User: The target is a MarR family transcriptional regulator from an unclassified Streptococcus, possibly just one domain of it: MQGPFERFRLFVNLLESRARSLAKDYAVENLAGPQGVSLLYLINHQKEESYIRDIERRLKVSKSVASGLIKRMEKNGYVTIVPSQKDKRYKQVLLTDLGKTEGQRFSIFVDAIHDQLFEGISKSDIRTALHVLDRLQKNLEKGDQDV

The binder is a nanobody that starts as: QVQLVESGGGLVQAGGSLRLSCAASGNIPRYYLLGWYRQTPGSQRELVATIVLRKNRPAGNTNYVDSVKGRFTISGDNAKNTVYLQMSSLKPEDTAVYYCNLEEVPPKKGRFTDYWGQGTQVTVSS

Co-folded model of the target and the binder:
Amino acid sequence: MQGPFERFRLFVNLLESRARSLAKDYAVENLAGPQGVSLLYLINHQKEESYIRDIERRLKVSKSVASGLIKRMEKNGYVTIVPSQKDKRYKQVLLTDLGKTEGQRFSIFVDAIHDQLFEGISKSDIRTALHVLDRLQKNLEKGDQDV
Amino acid sequence: QVQLVESGGGLVQAGGSLRLSCAASGNIPRYYLLGWYRQTPGSQRELVATIVLRKNRPAGNTNYVDSVKGRFTISGDNAKNTVYLQMSSLKPEDTAVYYCNLEEVPPKKGRFTDYWGQGTQVTVSS
Repeated sequence: MQGPFERFRLFVNLLESRARSLAKDYAVENLAGPQGVSLLYLINHQKEESYIRDIERRLKVSKSVASGLIKRMEKNGYVTIVPSQKDKRYKQVLLTDLGKTEGQRFSIFVDAIHDQLFEGISKSDIRTALHVLDRLQKNLEKGDQDV
Repeated sequence: QVQLVESGGGLVQAGGSLRLSCAASGNIPRYYLLGWYRQTPGSQRELVATIVLRKNRPAGNTNYVDSVKGRFTISGDNAKNTVYLQMSSLKPEDTAVYYCNLEEVPPKKGRFTDYWGQGTQVTVSS
């Protein structure tokens, strides 16, 4: 497994390095990472209430990490946290107008990464690669189900 | 250099509809954010709606301010380099000069470049 694992490690490092460089060019370096991913989630789920637990699940992080992230996003002016209209025991995360426009700029940055990453690669090959990655992920999750 | 021309403004009765157009010409960027803004005398320009546009792709995400959600729809026609704002259920409070703004993405050398149209008057009578 050293060969495939080393290859995956190198690929991830290159992708992260390239993403950071592009984020600077796109003036979204503050959003490169969890804040940007969270903004995209919120923009795509505006028809219903979004909660901190939705961010926990989307990012696969703990409640404390998600809460800290959302507080930073509120401080940066991207979201507000208000009581749920469905159940006042819960708090929903609402986009501000700034959060909406910054999320749109971040979506363009994501489009640019995808255009560079998949350049010259057929849709069939991309589909196959994504399918293989999904199967690899499922194999790792089976290991977590052991006693 | 990008030029924007708004059209479609006018006088309309409350509850009526108008469709604004923003035609872009010149050196259109590969990625851009197009926004409709409105302004009343003595106030700053207010965002109304935005749309992500990309060359040779369907239009991306749209956003609206709360006061126009469900009444206004922003859309784009990439073949014509034109963006529309369909305004329905118009209220006297929607009376303003409406401006089209195109923001080029990414910024060049850390500088955001945007372009504004001349504006088109919308007047909603009660």

Where does it sit?

Reply: On a mostly helical surface. Target Gln104, Arg105 and Ile108 are central, flanked by Tyr26 and Ala27, by acidic Asp111 and Asp115, and by Ile43, Gln46 and Lys100. Numbering is sequential along each chain, without an antibody scheme. Every structure and binding verdict here comes from computation rather than experiment.

User: The first trial changes binder Tyr32 to Ser, Thr50 to Lys and Glu103 to Asp. Tyr32 grazes target Ile108, Thr50 hydrogen-bonds to Gln104, and Glu103 forms a salt bridge with Arg105. What happens?

Reply: The calculation has no real preference, so the start remains the working design. Ser32 still grazes Ile108, Lys50 has a backbone hydrogen bond to Gln104, and Asp103 keeps the bridge. Retaining the same partners may explain the tie.

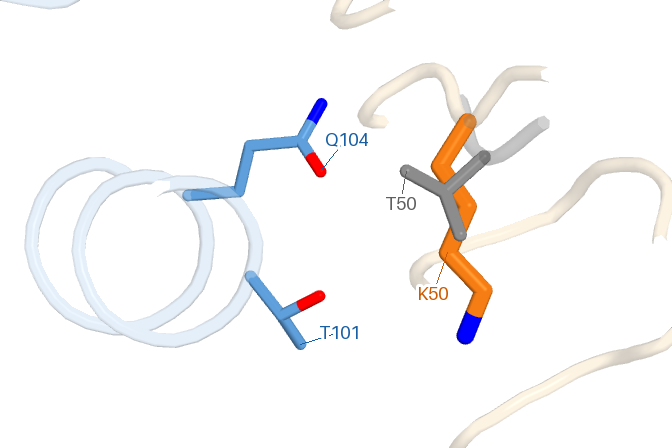
Binder Thr50 to Lys near target Thr101 and Gln104, with the old side chain gray, the new one orange and target residues blue. Each close-up shows one of several predicted models, with close polar atoms joined by dashes; the discussion ignores those that don't recur across predictions.

User: In CDR3, binder Val105 rests against target Tyr26 and Ile108. What about Val105 to Glu?

Reply: It is disfavored by the calculation. Glu105 only brushes those residues, although binder Tyr31 gains contact with Asp111. A charged carboxylate probably suits this hydrophobic patch poorly.

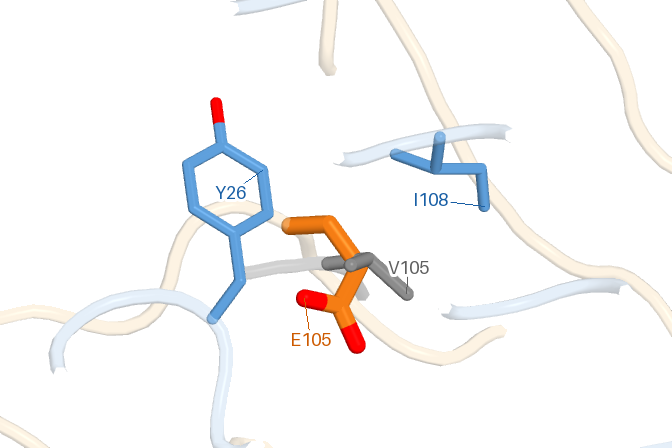
Val105 to Glu, with target Tyr26 and Ile108.

User: Next come binder Leu33 to Ile, Thr50 to Asn and Val105 to Ile. Leu33 lies against target Gln104, Thr50 hydrogen-bonds to it, and Val105 meets Tyr26 and Ile108.

Reply: The result is about level, and the working design stays. Ile33 shifts to Ile108, while Asn50 and Ile105 preserve the old contacts. Binder Asn63 and Tyr64 lose hydrogen bonds to target Gln46 and Lys100, respectively, so gains and losses may cancel.

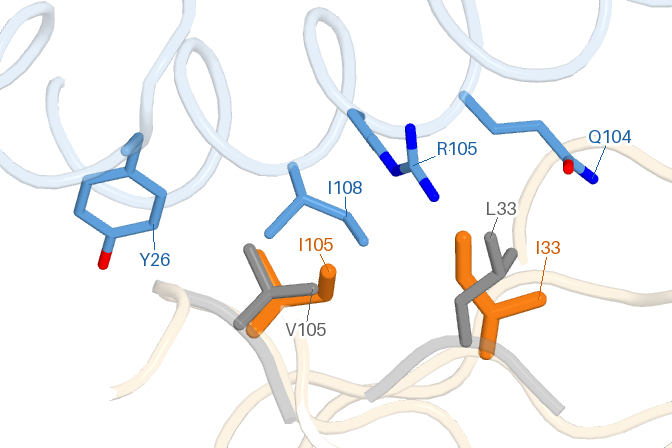
Val105 to Ile and Leu33 to Ile, with target Tyr26, Gln104, Arg105 and Ile108.

User: Binder Ile51, in CDR2, hardly reaches target Gln104. How does Ile51 to Pro fare?

Reply: The calculation strongly disfavors it and cannot place the binder reliably. Ile51 may support the strand carrying interface residues Thr50 and Val52, which proline, lacking a backbone NH, could distort.

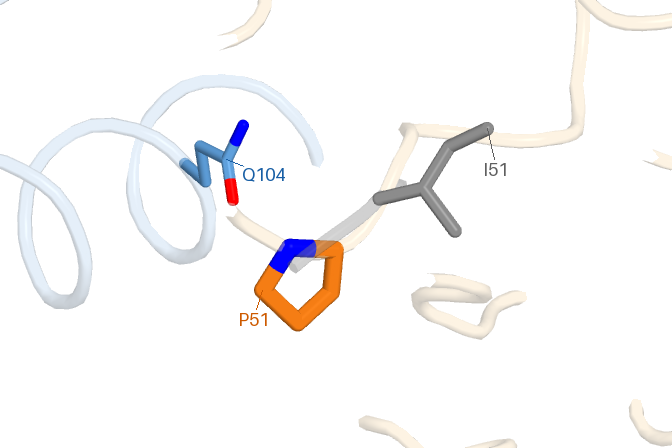
Ile51 to Pro, with target Gln104.

User: Take binder Tyr31 to Phe, Leu33 to Phe and Thr50 to Pro. Tyr31 touches target Ile108 and Ala112 and hydrogen-bonds to Asp115; the other two contact Gln104.

Reply: This set is heavily disfavored, with no trustworthy binding arrangement. Lost hydroxyls, added bulk at 33 or a strained backbone could each contribute, and the trial cannot separate them.

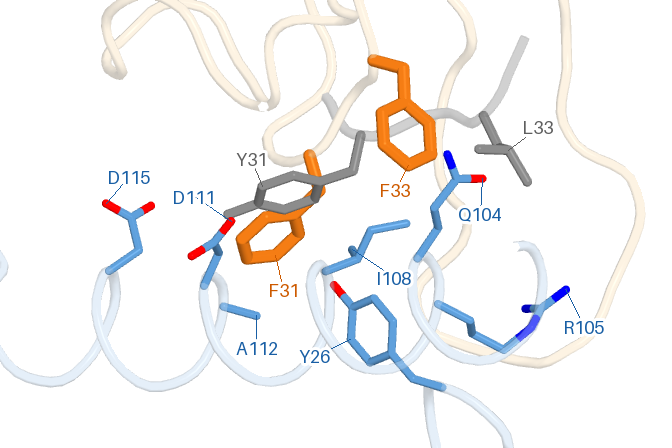
Tyr31 to Phe and Leu33 to Phe, with target residues including Gln104, Ile108 and Asp115.

User: What about binder Ile51 to Leu, replacing that faint contact with target Gln104?

Reply: It too is disfavored, though less than proline, and the binder's placement is uncertain. Leucine is similarly hydrophobic, so isoleucine's branching beside the backbone may matter for the nanobody's own structure.

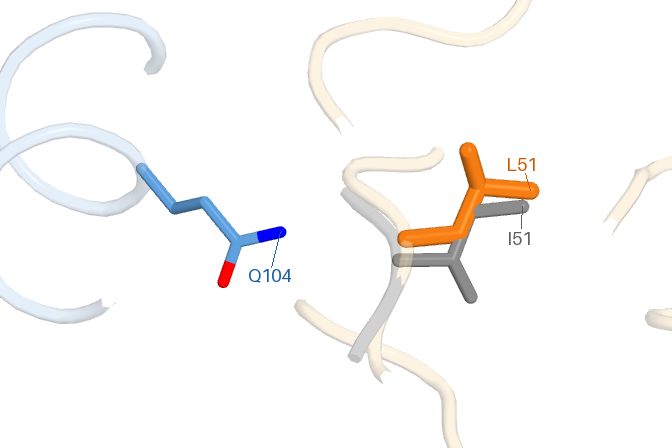
Ile51 to Leu, with target Gln104.

User: Binder Arg57, in CDR2, forms a salt bridge with target Asp115. And Arg57 to Ile?

Reply: The calculation disfavors it and yields no dependable docking. A branched hydrophobic side chain may suit this loop, next to the target's acidic patch, less well than a flexible positive one.

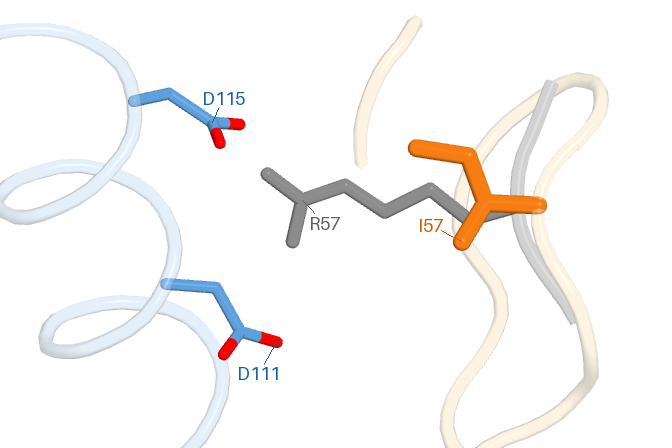
Arg57 to Ile, with target Asp111 and Asp115.

User: In CDR1, binder Leu33 leans on target Gln104. What does Leu33 to Ile do alone?

Reply: It is favored by the calculation and becomes the working design. Ile33 keeps Gln104 and also reaches Ile108, so its shape probably fits the helix better. The accompanying mutations may have masked this benefit earlier.

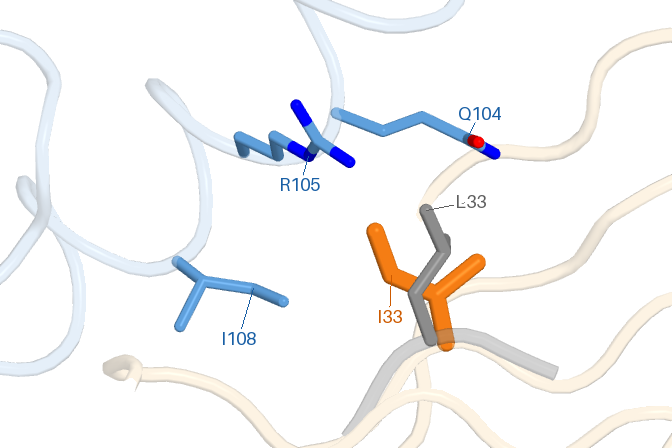
Leu33 to Ile, with target Gln104, Arg105 and Ile108.

User: Now binder Tyr31 to His. The tyrosine covers target Ile108 and Ala112 and hydrogen-bonds to Asp115.

Reply: That mutation is disfavored. His31 retains only Ile108, although binder Ile33 picks up target Arg105. Histidine is probably too short to span from Ile108 to Asp115.

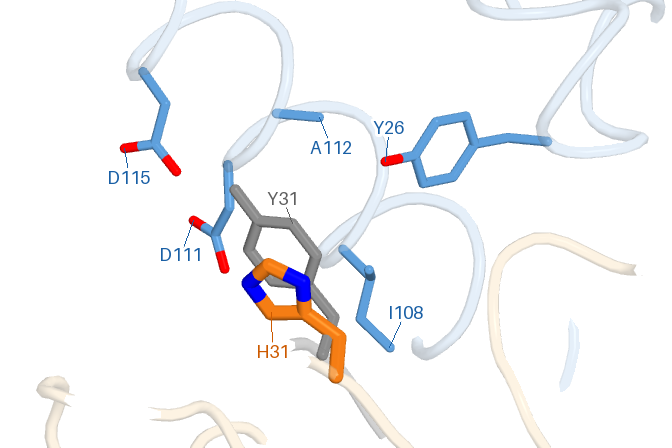
Tyr31 to His, with target residues including Ile108, Ala112 and Asp115.

User: Suppose we combine binder Ile33 to Val, Val52 to Leu and Pro107 to Asn. Ile33 and Val52 both sit against target Gln104 and Ile108, and Pro107 against Tyr26.

Reply: The calculation disfavors this by a wide margin, and no credible complex emerges. Resizing the central side chains may spoil their fit, or losing proline may loosen CDR3; no single mutation can be blamed.

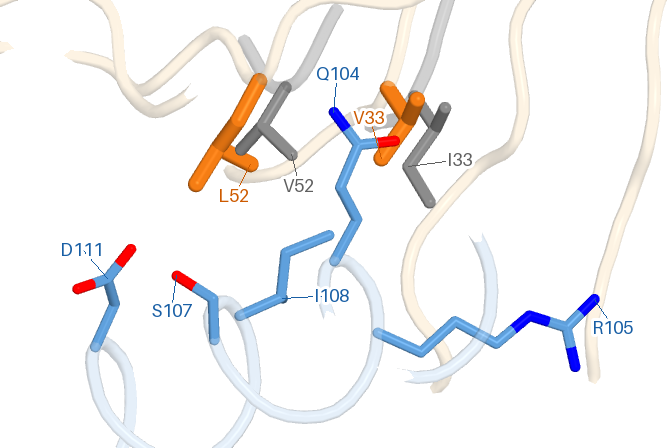
Val52 to Leu and Ile33 to Val, with target residues including Gln104 and Ile108.

User: Binder Glu103 pairs with target Arg105. How does Glu103 to Asp do by itself?

Reply: It comes out disfavored, even though the salt bridge survives, so the contacts don't explain it. The shorter side chain might give poorer geometry, a cost not apparent in the first trial's combination.

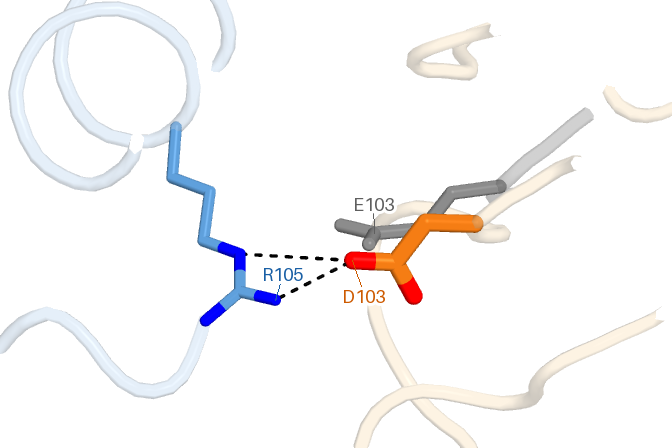
Glu103 to Asp, with target Arg105.

User: Next are binder Tyr32 to Phe, Pro106 to Gly and Phe112 to Tyr. Tyr32 skims target Ile108, Pro106 lies against Tyr26, and Phe112 now touches Ala27 and Arg105.

Reply: Together they are disfavored. Phe32 still skims Ile108, but Gly106 only brushes Asp25 and Tyr26, and Tyr112 only Ala27. Binder Lys108 gains a backbone-to-backbone hydrogen bond with target Asp25, which apparently cannot offset the looser CDR3 packing.

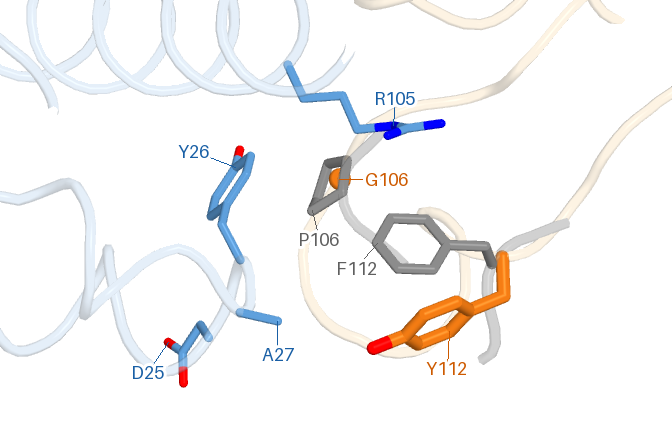
Phe112 to Tyr and Pro106 to Gly, with target Asp25, Tyr26, Ala27 and Arg105.

User: Binder Arg111, in CDR3, has no lasting contact with the target. What about Arg111 to Lys?

Reply: The calculation favors it, and it joins Ile33 in the working design. Lys111 makes no consistent contact either, so the interface offers no explanation; an effect on loop shape is only a guess.

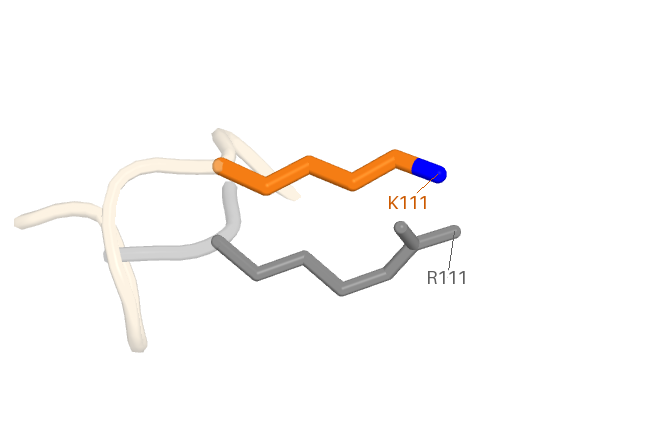
Arg111 to Lys, with no target residue close enough to draw.

User: Consider binder Tyr31 to Lys, Val105 to Pro and Phe112 to Trp. Tyr31 meets target Ile108, Ala112 and Asp115; Val105 meets Tyr26 and Ile108; Phe112 meets Ala27 and Arg105.

Reply: They are neither favored nor disfavored, so none is kept. Lys31 touches Ile108, hydrogen-bonds to the Asp111 backbone and forms a salt bridge with Asp115. Pro105 keeps valine's partners, and Trp112 lies against Arg105 and Ile108 while hydrogen-bonding to the Tyr26 backbone. Among other shifts, binder Arg30 loses a bridge to Asp115, so Lys31 may simply take over that role.

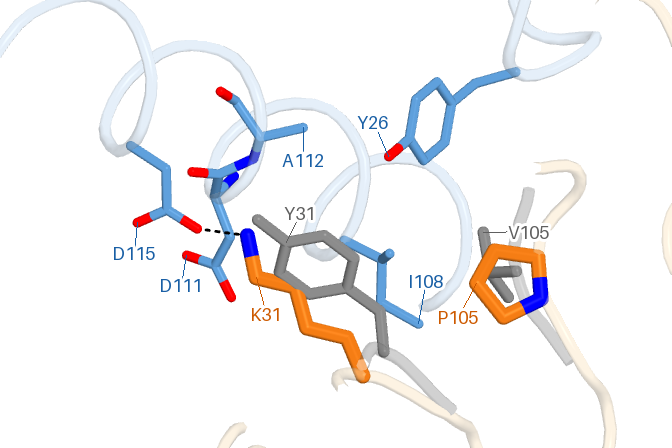
Tyr31 to Lys and Val105 to Pro, with target residues including Tyr26, Ile108 and Asp115.

User: Then binder Arg30 to Tyr, Arg57 to Lys and Phe112 to Trp. In the working design both arginines bridge to target Asp115, Arg57 also bridges to Asp111, and Phe112 touches Ala27 and Arg105.

Reply: This combination is favored, and all three are carried forward. Tyr30 only grazes Asp115, Lys57 has no persistent contact, and Trp112 rests on Arg105. Binder Asn61 trades a hydrogen bond to target Asn44 for one to Gln104. Tryptophan's broad ring may suit the arginine, but no mutation can be credited alone. The lost bridges seem dispensable here, so Ile57 may have suffered from more than losing one.

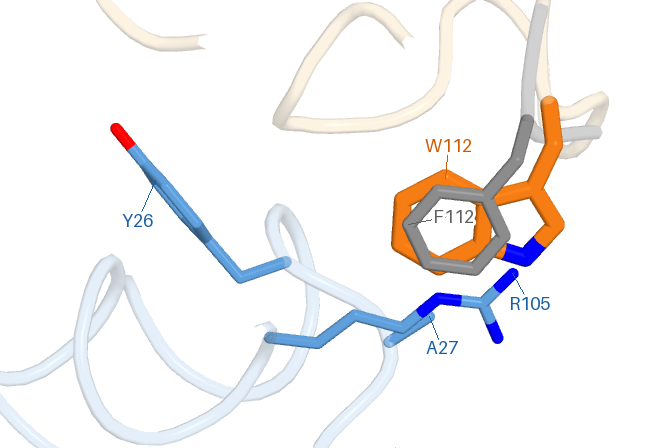
Phe112 to Trp, with target Tyr26, Ala27 and Arg105.

User: Binder Ile33 contacts target Gln104 and Ile108. What happens with Ile33 to Leu?

Reply: The reversal is disfavored, so isoleucine stays. Leu33 touches both residues here too, suggesting that isoleucine's advantage lies in its precise shape rather than merely reaching Ile108.

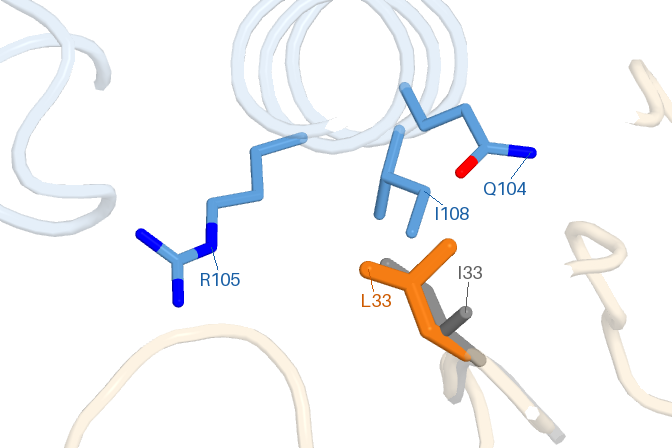
Ile33 to Leu, with target Gln104, Arg105 and Ile108.

User: Which design is best overall?

Reply: The one carrying Arg30 to Tyr, Leu33 to Ile, Arg57 to Lys, Arg111 to Lys and Phe112 to Trp. The calculation strongly favors it over the start and models its interface confidently: QVQLVESGGGLVQAGGSLRLSCAASGNIPYYYILGWYRQTPGSQRELVATIVLRKNKPAGNTNYVDSVKGRFTISGDNAKNTVYLQMSSLKPEDTAVYYCNLEEVPPKKGKWTDYWGQGTQVTVSS

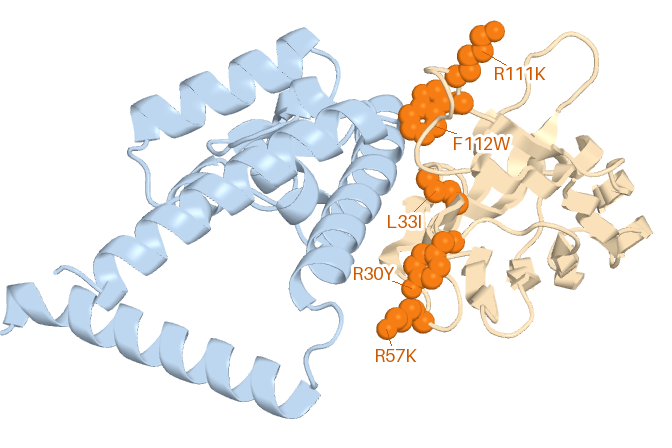
The whole final complex, target pale blue and binder pale orange, with side chains that differ from the start as orange spheres.

User: What does this target want from a binder?

Reply: The predictions favor branched hydrophobic side chains, binder Ile33 and Val52, against target Gln104 and Ile108. Target Tyr26 is covered by nonpolar Val105, Pro106 and Pro107, and target Arg105 pairs with binder Glu103 and Trp112. Binder position 31 appears to need enough length, and a polar tip, to reach Asp115, as tyrosine does. Binder Arg54 also bridges to Asp115.

Around that core, binder Thr50, Asn61 and Asn63 hydrogen-bond to target Gln104, and Asp66 pairs with target Lys100, though none of these is tested alone.

The predictions disfavor glutamate at binder 105, histidine at 31, aspartate alone at 103, isoleucine at 57, and proline or leucine at 51. Overall, they appear to favor close fit and a well-supported binder backbone over extra salt bridges.